Q: What is the target?

A: It is a bacterial multi-ubiquitin domain-containing protein, possibly just one domain of it. The binder is a 92-residue minibinder. All structures and outcomes here come from comparing computed models, not from measurement.

Q: These are the starting sequences.

Target: MTSRDADKGFDIIVNGTNHSVPNDEVSFDQVVDIAYPSGGRGPLITYTVDFYNGAGRPPEGKLTKDQKAKIKDGTVFNVTRTDRS

Binder: PSEEEESRFIREVFEEAYKLIGELREQGREITEEQLERLGEEMARIIEEIARRLGFSEEEIRRYSREQYEMLKRFFRNIAEQFNEEVRRRLQ

Predicted starting complex, target first:
Amino acid sequence: MTSRDADKGFDIIVNGTNHSVPNDEVSFDQVVDIAYPSGGRGPLITYTVDFYNGAGRPPEGKLTKDQKAKIKDGTVFNVTRTDRS
Amino acid sequence: PSEEEESRFIREVFEEAYKLIGELREQGREITEEQLERLGEEMARIIEEIARRLGFSEEEIRRYSREQYEMLKRFFRNIAEQFNEEVRRRLQ
Repeated sequence: MTSRDADKGFDIIVNGTNHSVPNDEVSFDQVVDIAYPSGGRGPLITYTVDFYNGAGRPPEGKLTKDQKAKIKDGTVFNVTRTDRS
Repeated sequence: PSEEEESRFIREVFEEAYKLIGELREQGREITEEQLERLGEEMARIIEEIARRLGFSEEEIRRYSREQYEMLKRFFRNIAEQFNEEVRRRLQ
């Protein structure tokens, strides 16, 4: 078996880069880790997650840390990391 | 359009959108409203070209171009606001 043949993942865009994820939902933390794999967490680090062309309602907005976004091929996430340390 | 055609359309549109806003961020100073308006105008043409190449009908082109243009204006504004805030912070 190969990832090309039976892969039913979802192709999303995170900060301009294409990514394949296995489920039809992604969490805030999952998206942040995709965007900033070494970005870290802390009281002076803020992540802002905006999404577009989502599979849910509304199809665009902000994703907060306790939420998941429903996704489809072509869902777009933009993640901004702010470090005030 | 099919789900596959729509997905390809969206990927191509956002690929171009990220390229263009990225070029503005490389200037290293605040992105102006004038620059955002010009970016939106360029994207409006690009969206139509992509939709036409993918075989969308004239009615689909008009509808999707308007919807994508409005979404991309919000997308560009969000990115520019976050980038401009970072630029201002670095100048303080």

Where do they meet?

A: Binder helices 1 and 3 lie against target strands carrying I13, D50, Y52, V76, N78 and T80, with loop residues such as E60, D73 and R84 nearby. Each trial mutates the parent, the best design so far.

Q: What does S7G do in helix 1?

A: Predicted binding is essentially unchanged. Serine rests against target D73, while glycine only grazes D73 and G74, so the serine contact seems dispensable. The parent stays.

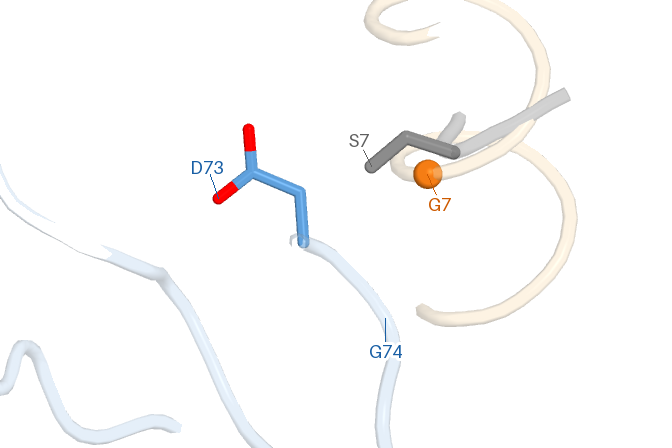
S7G beside target D73 and G74, with the old side chain gray, the new orange and target residues blue. Throughout, dashed lines are the polar contacts of just the one model drawn; some don't hold up in repeat predictions, and the text doesn't count them.

Q: And R74H, in helix 3?

A: It is predicted to impair binding greatly. Arginine forms a salt bridge with target E60. Histidine, shorter and mostly neutral, hardly reaches E60 or Y52, and losing that charge pair probably explains the drop.

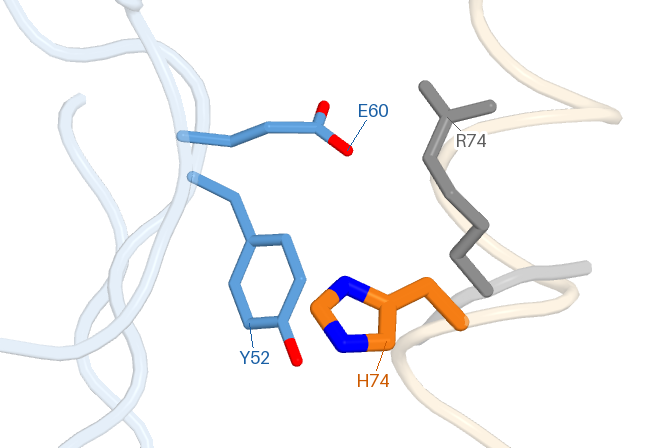
R74H with target Y52 and E60.

Q: What about S7G, E15Q and N78R together?

A: Predicted affinity increases, and this becomes the parent. Binder position 78 trades a hydrogen bond to target Y52 for packing and a salt bridge with D50, despite nearby K62. Q15 brushes target I13, G16 and N18, where glutamate had no steady contact. The bridge is a plausible cause, but no mutation can be credited individually.

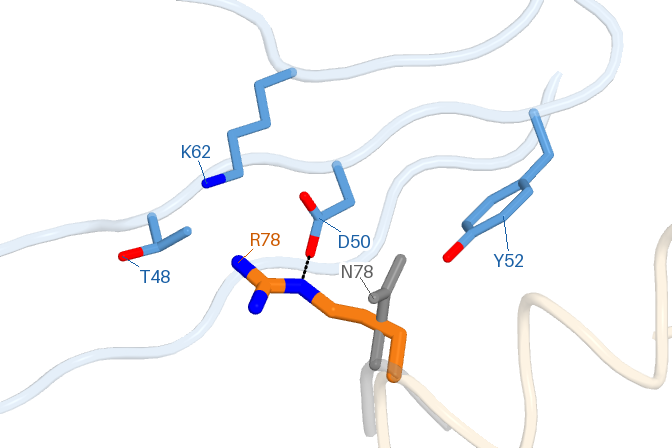
N78R with target T48, D50, Y52 and K62.

Q: How does F75W fare in helix 3?

A: The predicted effect is strongly negative. Either ring packs against target Y52, but binder Y18 loses its hydrogen bond to target N78, which bonds with binder Q82 instead. The larger ring may disturb the fit between the helices.

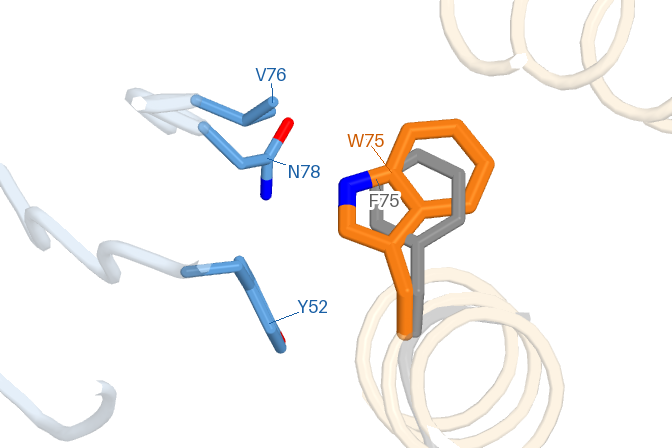
F75W with target Y52, V76 and N78.

Q: What happens with G7S, G22R and R74I?

A: Predicted binding is sharply reduced. S7 regains its packing on target D73, and position 22 has no steady contact either way. Isoleucine cannot form the salt bridge to target E60, which makes it the likely cause given R74H, though it is not isolated.

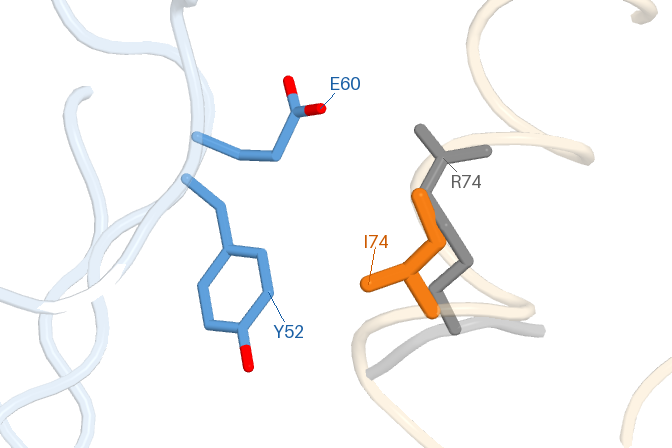
R74I with target Y52 and E60.

Q: And R11Q, F14Y and M71D?

A: They are expected to hurt considerably. Q11 keeps target I13 and bonds to the D11 backbone, but loses arginine's packing on D11 and G74. Y14 keeps target V76 but leaves Y52. D71 replaces methionine's packing on Y52 with a negative charge near target E60. Any of these could contribute.

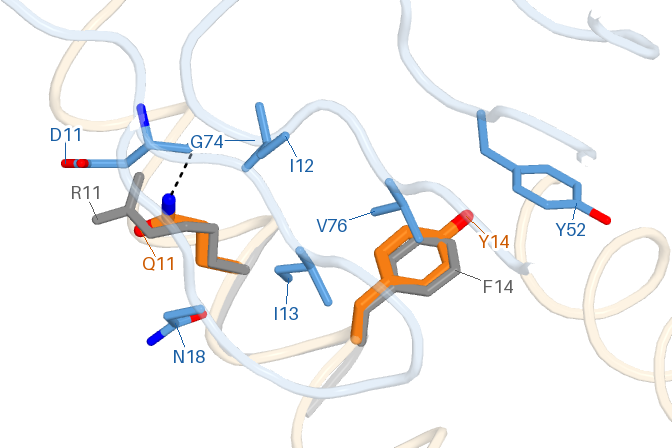
R11Q and F14Y with target D11, I12, I13, N18, Y52, G74 and V76.

Q: What does F75L do?

A: Predicted affinity decreases. Leucine still meets target Y52 and adds N78, while binder I10 loses target N53. The contacts give no clear reason, but phenylalanine's size and flat shape may suit this spot better than either leucine or tryptophan.

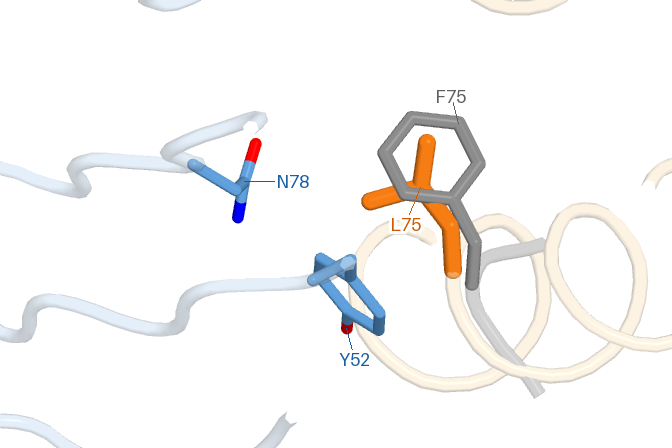
F75L with target Y52 and N78.

Q: What about Q82E, further along helix 3?

A: It is predicted to impair binding. Glutamine hydrogen-bonds to target T80. Glutamate has a similar shape but loses that bond and sits near target D50, where the like charges presumably repel.

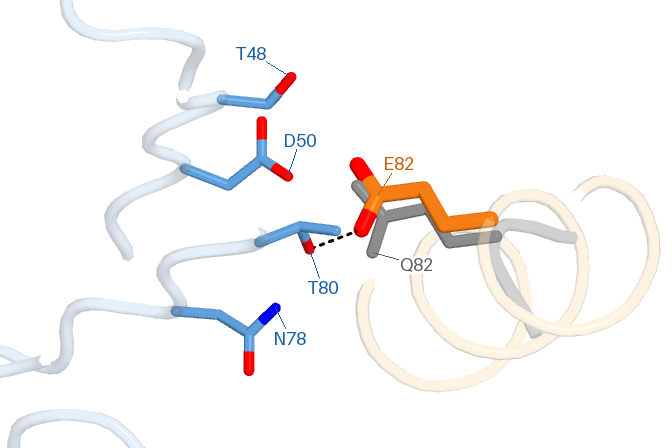
Q82E with target T48, D50, N78 and T80.

Q: And G7R?

A: The predicted effect is large and negative. Arginine gains packing and a salt bridge with target D73, which glycine barely reaches, but binder R11 loses its packing on target D11 and I13. A long side chain here may displace its neighbor one turn along the helix.

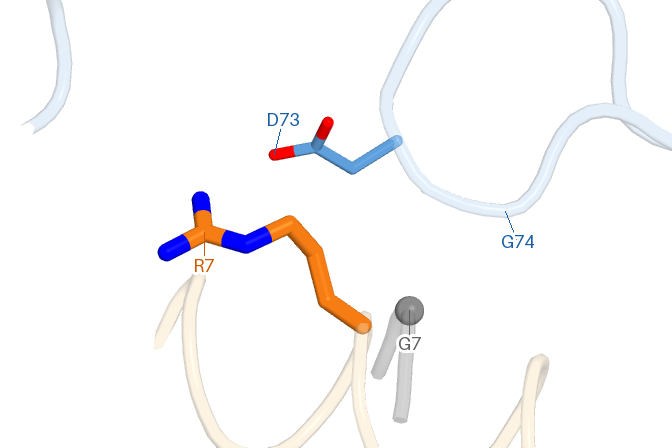
G7R with target D73 and G74.

Q: How does R11N compare?

A: Predicted binding is greatly reduced. Asparagine keeps target I13 and hydrogen-bonds to target N18, but gives up D11 and G74. It seems too short to span the patch arginine covers, and it has no positive charge to complement that acidic area.

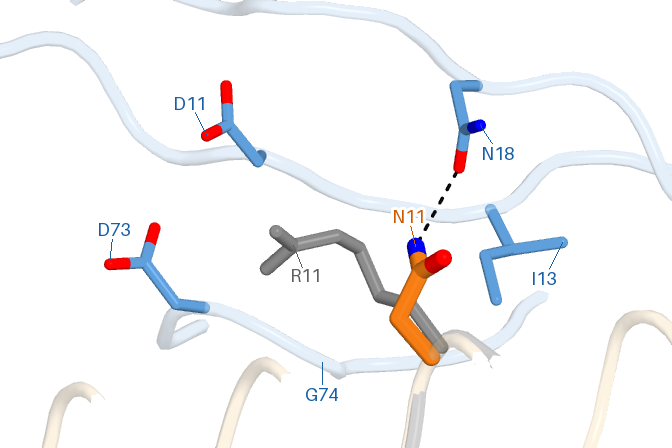
R11N with target D11, I13, N18, D73 and G74.

Q: What does F14H do in helix 1?

A: It is expected to hurt badly. Phenylalanine lies against target Y52 and V76, whereas histidine keeps only V76, as tyrosine did. This hydrophobic patch appears to prefer a ring without polar groups.

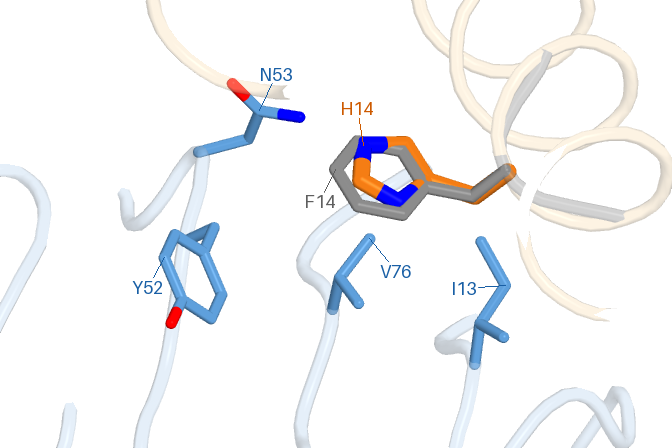
F14H with target I13, Y52, N53 and V76.

Q: And Y18N, Q82H and E85Q together?

A: Predicted affinity decreases steeply. Binder position 18 keeps target G16 but loses N15 and the hydrogen bond to target N78. H82 exchanges the T80 bond for one to D50 and packs on T48, while binder R78 swings from D50 to Y52 and E60. Q85 loses a faint contact with target R84. With so much rearranged, the cause cannot be singled out.

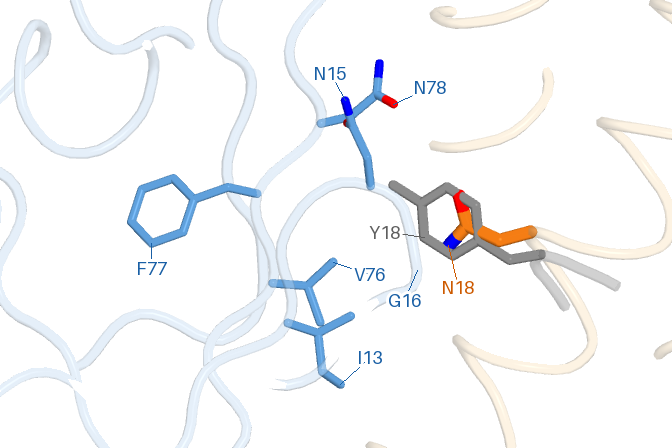
Y18N with target I13, N15, G16, V76, F77 and N78.

Q: What about Q15Y, F75V and R89E?

A: The combination is predicted to impair binding severely. E89 turns a like-charge approach to target R84 into a salt bridge, Y15 only skims target G16, and V75 still meets target Y52. The contacts explain little, though the small valine is a suspect given F75L.

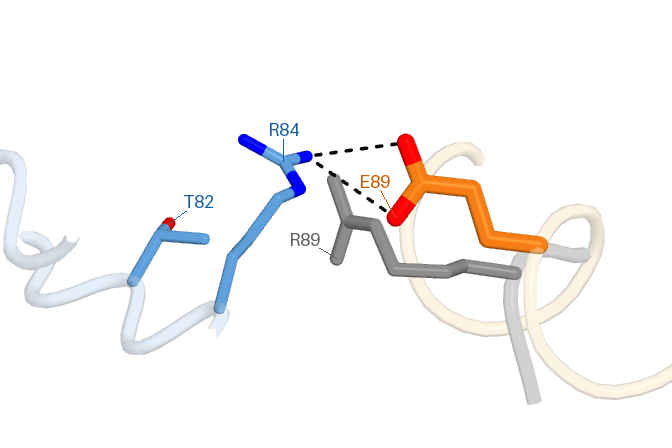
R89E with target T82 and R84.

Q: What does I10V do in helix 1?

A: Predicted binding is improved, and this becomes the parent. Valine keeps isoleucine's contact with target N53 and adds G74. Binder R11 gains a hydrogen bond to target N18, and binder Q15 now packs on I13. Removing one carbon may let the helix settle more snugly.

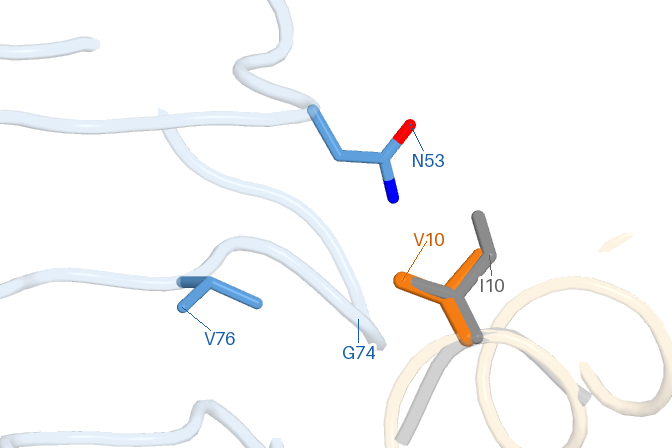
I10V with target N53, G74 and V76.

Q: And R11H, Q82F and R89I?

A: The predicted effect is heavily negative. H11 keeps target D11 and I13, adding a bond to the D11 backbone, but loses G74 and N18. F82 packs on target T48 and T80 without glutamine's hydrogen bond. I89 removes the like charge near target R84 but makes no steady contact. The losses at 11 and 82 could both matter.

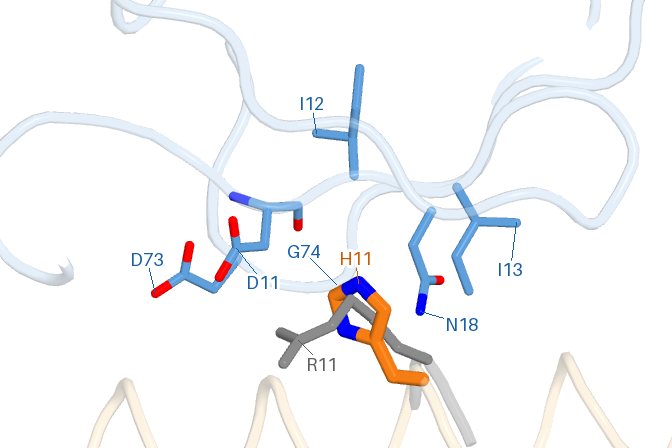
R11H with target D11, I12, I13, N18, D73 and G74.

Q: How does G7D fare?

A: Predicted affinity decreases greatly. Unlike glycine, aspartate packs against target K72 and D73 and forms a salt bridge with K72. However, binder V10 loses target G74, and R11 loses target D11 and N18. As with arginine, the new bridge seems to cost neighboring contacts.

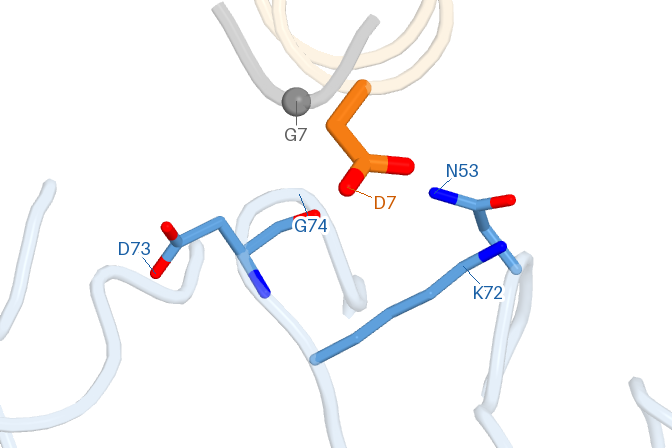
G7D with target N53, K72, D73 and G74.

Q: And G7H?

A: It is expected to hurt. Histidine packs on target D73, but binder R11 loses target D11, N18 and G74. Positive, negative and mostly neutral side chains all disturb R11 from here, which suggests a shortage of room.

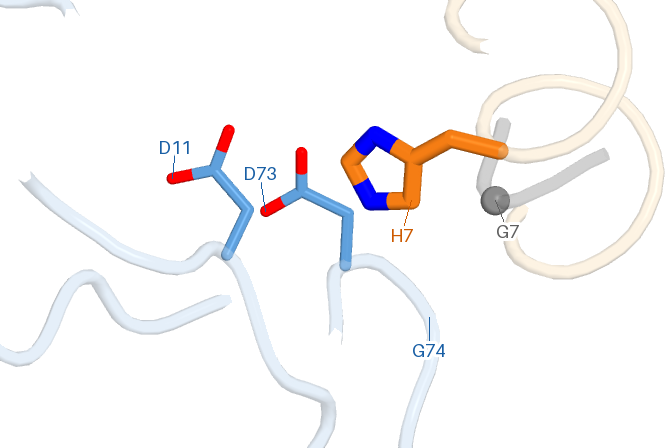
G7H with target D11, D73 and G74.

Q: What about Y18A, F75S and R89N?

A: Predicted binding is drastically reduced, and the binder cannot be placed with confidence, so its new contacts are unknown. In the parent, Y18 meets target N15, G16 and N78, and F75 meets target Y52. Removing both rings plausibly weakens the hold of both helices, though the three mutations are not separated.

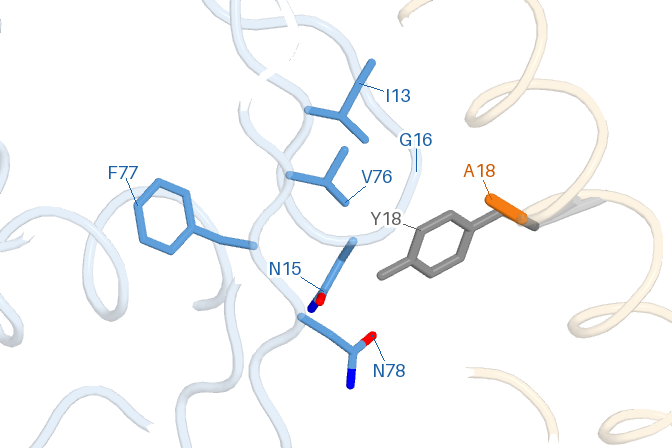
Y18A, laid onto the parent's pose, with target I13, N15, G16, V76, F77 and N78.

Q: Which design is best overall?

A: The one carrying S7G, I10V, E15Q and N78R. Its predicted binding is greatly improved over the start, and its modelled interface is confident.

Final binder: PSEEEEGRFVREVFQEAYKLIGELREQGREITEEQLERLGEEMARIIEEIARRLGFSEEEIRRYSREQYEMLKRFFRRIAEQFNEEVRRRLQ

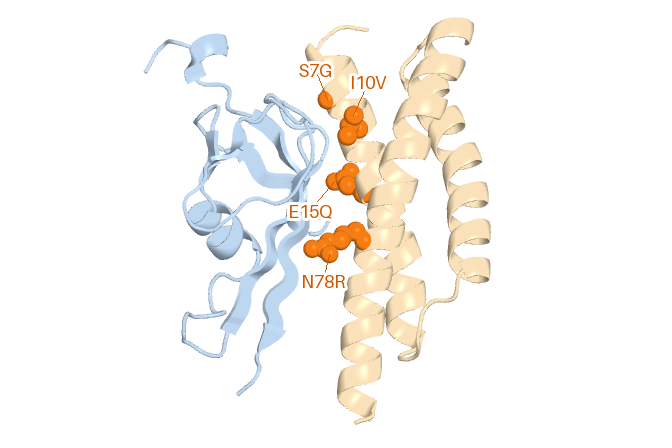
The final complex, with the target pale blue, the binder pale orange and side chains that differ from the start as orange spheres.

Q: What does this target want from a binder?

A: The predictions favor phenylalanines at binder positions 14 and 75 against target Y52, with F14 also covering V76. They favor arginine at 11 across target D11, I13 and G74, arginine at 74 paired with target E60, and glutamine at 82 bonded to target T80. Helix 1 does best with glycine or serine at 7 and valine at 10. Binder Y18, M71, Q15 and R78, the last paired with target D50, also belong to the favored interface, though each is changed only in combination.

The models argue against bulk at 7, shorter side chains at 11 or 74, polar rings at 14, resizing F75, and negative charge near target D50. A new salt bridge is a poor bargain when it costs the packing around it.